Our target is a bacterial acetyltransferase of the GNAT family. The site combines its N-terminal strand, a loop containing glycine and proline, and a nearby helix.

Target sequence: MEIRDVTSADIPAAVILWSRVGLTRPWNPPETDLQRALDGPTSTVLGAFDGERGLVGTAMVGHDGHRGWIYYLAVDSGHRSTGLGRQLMAAAETWLRAEGAVKVQLMIRSGNDAVLGFYDHLGYEDSDVQVRSKWLDR

Starting nanobody: QVQLQESGGGLVQPGGSLRLSCAASGFTFSLRRMRWYRQAPGEEREFVAFINADGSATNYADSVKGRFTISRDNGKNTLYLQMNSLKPEDTAVYFCVADDPLRGYSWGQGTQVTVSS

Residues are numbered sequentially along each chain, without an antibody scheme. Every structure and outcome here comes from computation, with nothing measured at the bench. Each round modifies the best design so far, the template, and is compared with it.

## Round 1: Position 50

We begin in CDR2, with valine in place of Phe50, and predicted affinity decreases sharply. The phenylalanine rests against the target's Asp39, Gly40 and Pro41. With valine, the nanobody cannot be placed reliably, perhaps because so small a side chain leaves that surface uncovered.

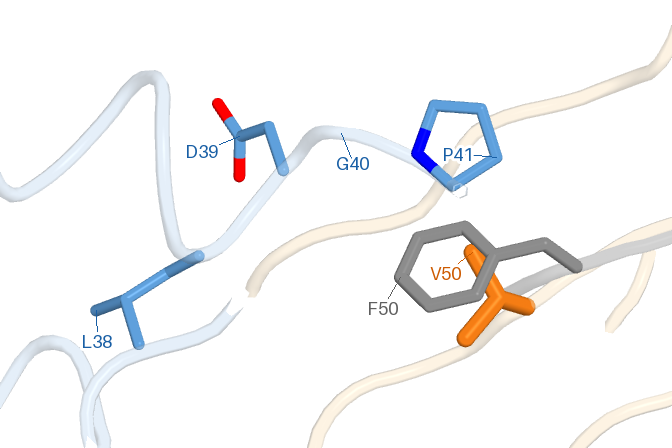
Valine (orange) in place of Phe50 (gray), with target residues Leu38 to Pro41 (blue). Throughout, dashed lines are the polar contacts of just the one model drawn; the text goes by what most predictions agree on, which may be fewer bonds.

## Round 2: A hydroxyl on the ring

What about tyrosine in place of Phe50? It also underperforms badly in silico. No dependable binding arrangement emerges, so we can only suspect that the added hydroxyl disturbs the fit against the target's loop.

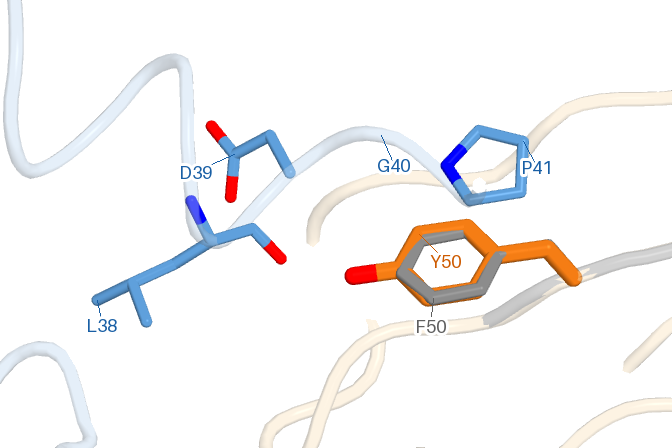
Tyrosine in place of Phe50, overlaid on the template's pose beside target Leu38 to Pro41.

## Round 3: Position 105

In CDR3, phenylalanine in place of Tyr105 is predicted to improve binding. The tyrosine touches target Ala98 and hydrogen-bonds to target Glu99, whereas phenylalanine lies against both. Elsewhere, binder Arg33 gains a salt bridge to target Asp5. The hydroxyl appears dispensable, and this variant becomes the template.

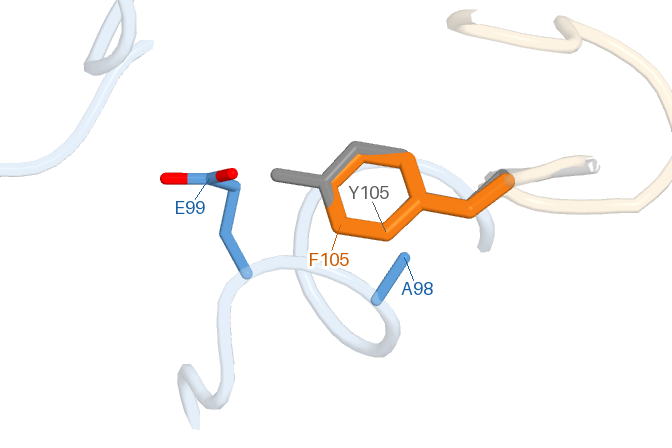
Phenylalanine in place of Tyr105, with target Ala98 and Glu99.

## Round 4: Position 31

With serine in place of Leu31, in CDR1, predicted affinity is lower. Leucine leans on target Arg4, while serine only grazes target Asp5 and Thr7. The shorter side chain probably gives up useful packing, so leucine stays.

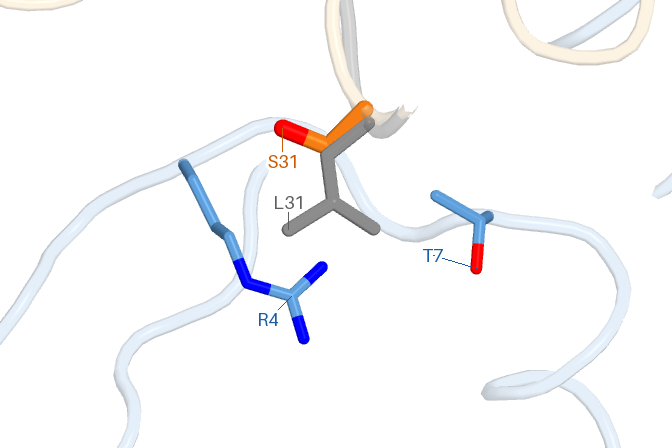
Serine in place of Leu31, with target Arg4 and Thr7.

## Round 5: An aliphatic side chain

Leucine in place of Phe50 is predicted to impair binding severely. Of the target's Asp39, Gly40 and Pro41, leucine reaches only the proline, and binder Arg35 loses its own packing against that residue. Hydrophobicity alone seems a poor replacement for a broad, flat ring.

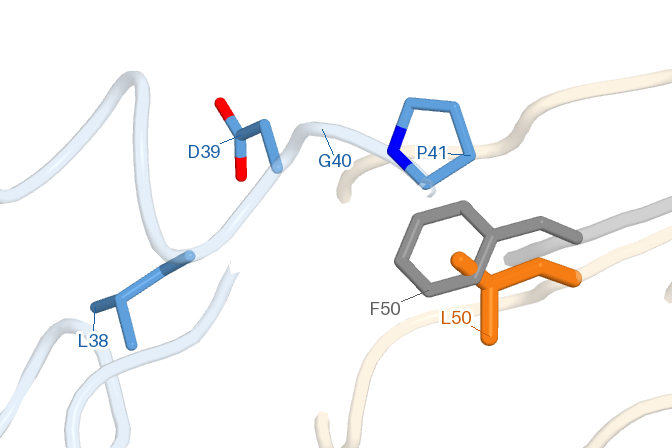
Leucine in place of Phe50, with target Leu38 to Pro41.

## Round 6: Position 102

Next comes tyrosine in place of Leu102, in CDR3, and predicted affinity increases. Leucine hardly reaches target Thr94. Tyrosine settles against target Ile3 and hydrogen-bonds to its backbone, plausibly because a ring tipped with a hydroxyl suits a strand offering both nonpolar surface and polar backbone. We carry it forward.

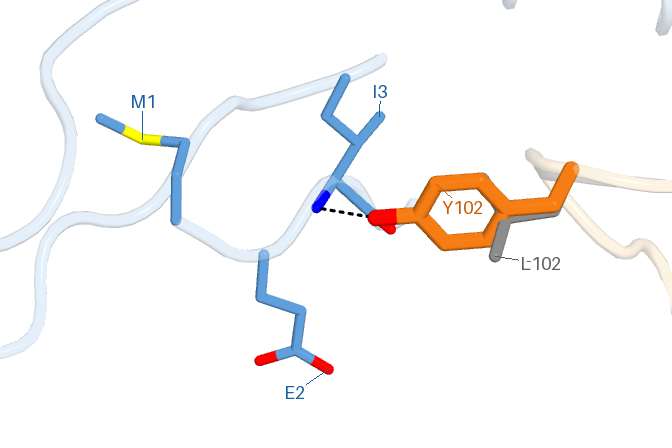
Tyrosine in place of Leu102, with target Met1, Glu2 and Ile3.

## Round 7: Leucine in a new background

On this updated template, leucine in place of Phe50 again gives far lower predicted affinity. Its contact shrinks to target Pro41. Binder Asn59 gains a hydrogen bond to the backbone of target Asp39, but binder Arg33 loses its salt bridge to target Asp5 and its packing on Thr44, and binder Arg35 its backbone hydrogen bond to target Pro41. The ring may help hold both arginines in register.

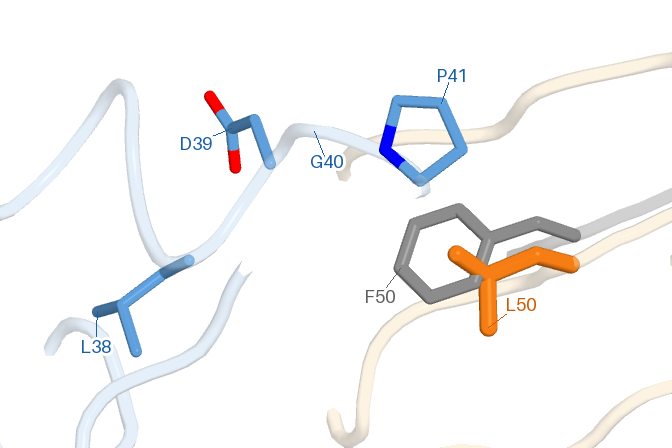
Leucine in place of Phe50, beside target Leu38, Asp39, Gly40 and Pro41.

## Round 8: Positions 57, 101 and 103

Now three substitutions arrive together: phenylalanine in place of Ala57, aspartate in place of Pro101 and glutamate in place of Arg103. Predicted affinity decreases steeply. The original residues meet target Asp39, Ile3 and, faintly, Thr94, respectively, while the variant finds no convincing placement. Extra negative charge may suit this acidic site poorly, though we cannot separate the substitutions.

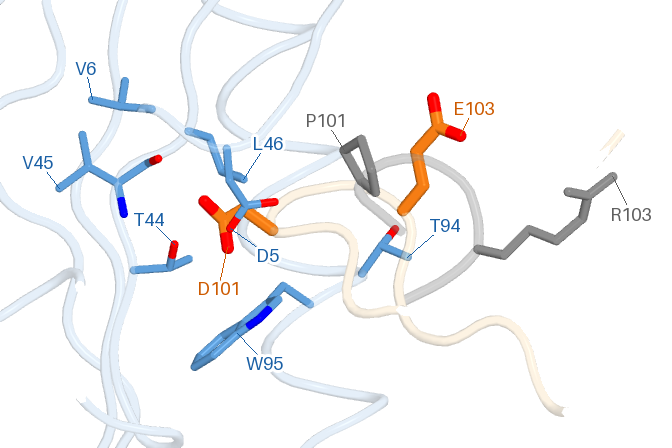
Aspartate in place of Pro101 and glutamate in place of Arg103, overlaid on the template's pose with target residues including Asp5, Thr94 and Trp95.

## Round 9: Positions 35, 102 and 104

Here we have glutamine in place of Arg35, glutamate in place of Tyr102 and leucine in place of Gly104. The combination greatly underperforms in silico, and its geometry is uncertain. In the template, Arg35 holds target Pro41 and pairs with target Glu99, Tyr102 engages target Ile3, and Gly104 skims the helix. Lost contacts, charge repulsion or crowding could each contribute.

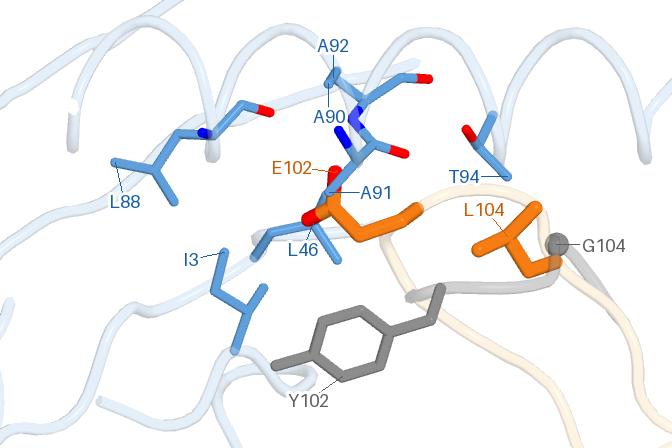
Glutamate in place of Tyr102 and leucine in place of Gly104, overlaid on the template's pose with target residues including Ile3, Ala91 and Thr94.

## Round 10: Tyrosine in a new background

We return to tyrosine in place of Phe50, and predicted affinity is much lower. This time we can read the contacts: the ring still covers target Asp39 to Pro41, and tyrosine adds a hydrogen bond to the backbone of target Leu38. However, binder Asn52 loses its hydrogen bond to target Asp39. That exchange does not readily explain so large a drop.

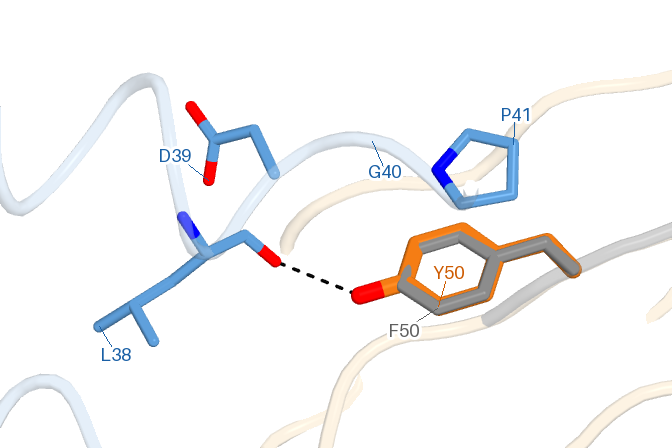
Tyrosine in place of Phe50, with target Leu38 to Pro41.

## Round 11: Positions 35, 99 and 103

Take valine in place of Arg35, valine in place of Asp99 and lysine in place of Arg103. Together they are predicted to impair binding greatly, leaving no trustworthy model of the complex. Valine can reproduce neither Arg35's salt bridge to target Glu99 nor Asp99's hydrogen bond to target Trp95. Those losses seem likelier causes than the conservative change at peripheral position 103, but none is tested alone.

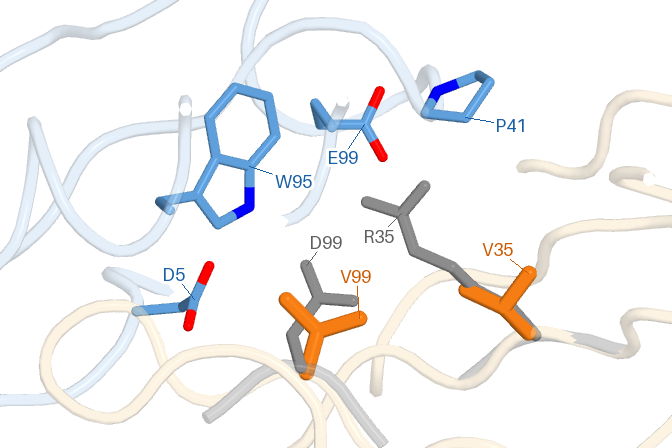
Valines in place of Arg35 and Asp99, overlaid on the template's pose with target Asp5, Pro41, Trp95 and Glu99.

## Round 12: Positions 53, 59 and 99

With asparagine in place of Ala53, tyrosine in place of Asn59 and glutamate in place of Asp99, the design outperforms the template in silico. Asn53 rests on target Thr7, which alanine scarcely reached, and Tyr59 maintains contact with target Pro41. The binder's Glu99, like the aspartate, hydrogen-bonds to target Trp95 and sits near the similarly charged target Asp5.

Binder Arg33 also gains a hydrogen bond to the backbone of target Leu38, while binder Asn52 loses its bond to target Asp39. The larger side chains may fill the interface better, but the credit belongs to the set, and all three enter the template.

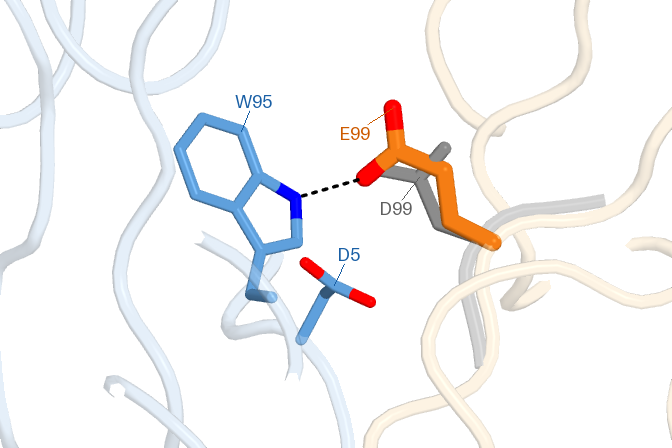
Glutamate in place of Asp99, with target Asp5 and Trp95.

## Round 13: Positions 33, 52 and 105

Consider isoleucine in place of Arg33, valine in place of Asn52 and asparagine in place of Phe105. Predicted affinity decreases dramatically, and the nanobody's position is unresolved. In the template, Arg33 bonds to target Asp5 and Thr44 and to the backbone of Leu38, Gly40 and Ser43, which isoleucine's side chain cannot do. That is a plausible cause, although Phe105's ring against the helix is also gone, and the lightly engaged Asn52 changes too.

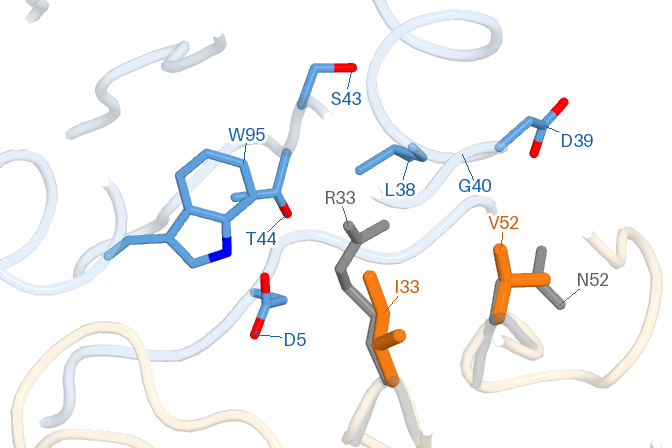
Isoleucine in place of Arg33 and valine in place of Asn52, overlaid on the template's pose with target residues including Asp5, Asp39 and Thr44.

## Round 14: Positions 50, 57 and 102

This variant has arginine in place of Phe50, methionine in place of Ala57 and aspartate in place of Tyr102. It underperforms in silico by a wide margin, with no reliable docking. Charged groups replace the rings on the target's loop and Ile3, and methionine adds bulk where alanine met target Asp39. Any of these might spoil the fit.

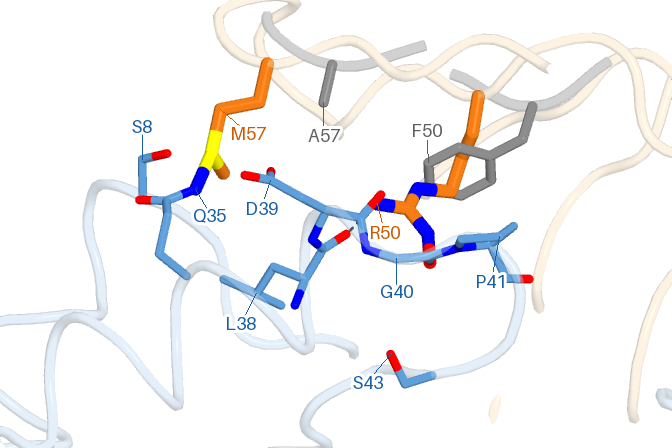
Arginine in place of Phe50 and methionine in place of Ala57, with target residues including Leu38 to Pro41.

## Round 15: Positions 50, 102 and 105

Tryptophan in place of Phe50, lysine in place of Tyr102 and leucine in place of Phe105 give far lower predicted affinity. The template's rings cover the target's loop, strand and helix, respectively, and the variant's contacts are too uncertain to read. Tryptophan may be too large, but the other substitutions could matter as much.

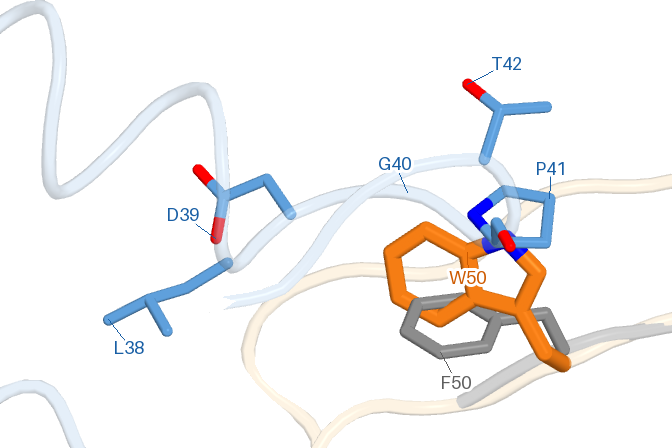
Tryptophan in place of Phe50, overlaid on the template's pose beside target Leu38 to Thr42.

## The design and its lessons

The best design comes from round 12 and carries Asn53, Tyr59, Glu99, Tyr102 and Phe105. Its predicted affinity is far higher than the starting nanobody's, and its interface is modelled with confidence.

Final sequence: QVQLQESGGGLVQPGGSLRLSCAASGFTFSLRRMRWYRQAPGEEREFVAFINNDGSATYYADSVKGRFTISRDNGKNTLYLQMNSLKPEDTAVYFCVAEDPYRGFSWGQGTQVTVSS

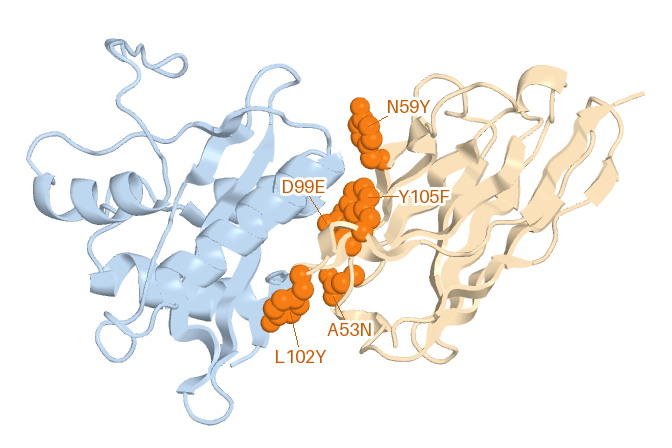
The final complex, with the target pale blue, the binder pale orange and the changed side chains as orange spheres.

So what does this target want? At its Asp39 to Pro41 stretch, the predictions favor phenylalanine at binder position 50, supported by Phe47 and Tyr59. The models retain binder Arg33 and Arg35, which pair with target acids and hydrogen-bond to backbone, though neither is tested alone. Along the target's first strand, they favor leucine at binder position 31 and tyrosine at 102, and against the helix, phenylalanine over tyrosine at 105. Binder Asn53, Tyr59 and Glu99 are favored as a group.

The predictions argue against shrinking Phe50 or adding a hydroxyl to it, even for an extra hydrogen bond, and against serine at 31. More tentatively, since the substitutions come in combinations, they disfavor removing Arg33 or Arg35, or putting a charge at position 102.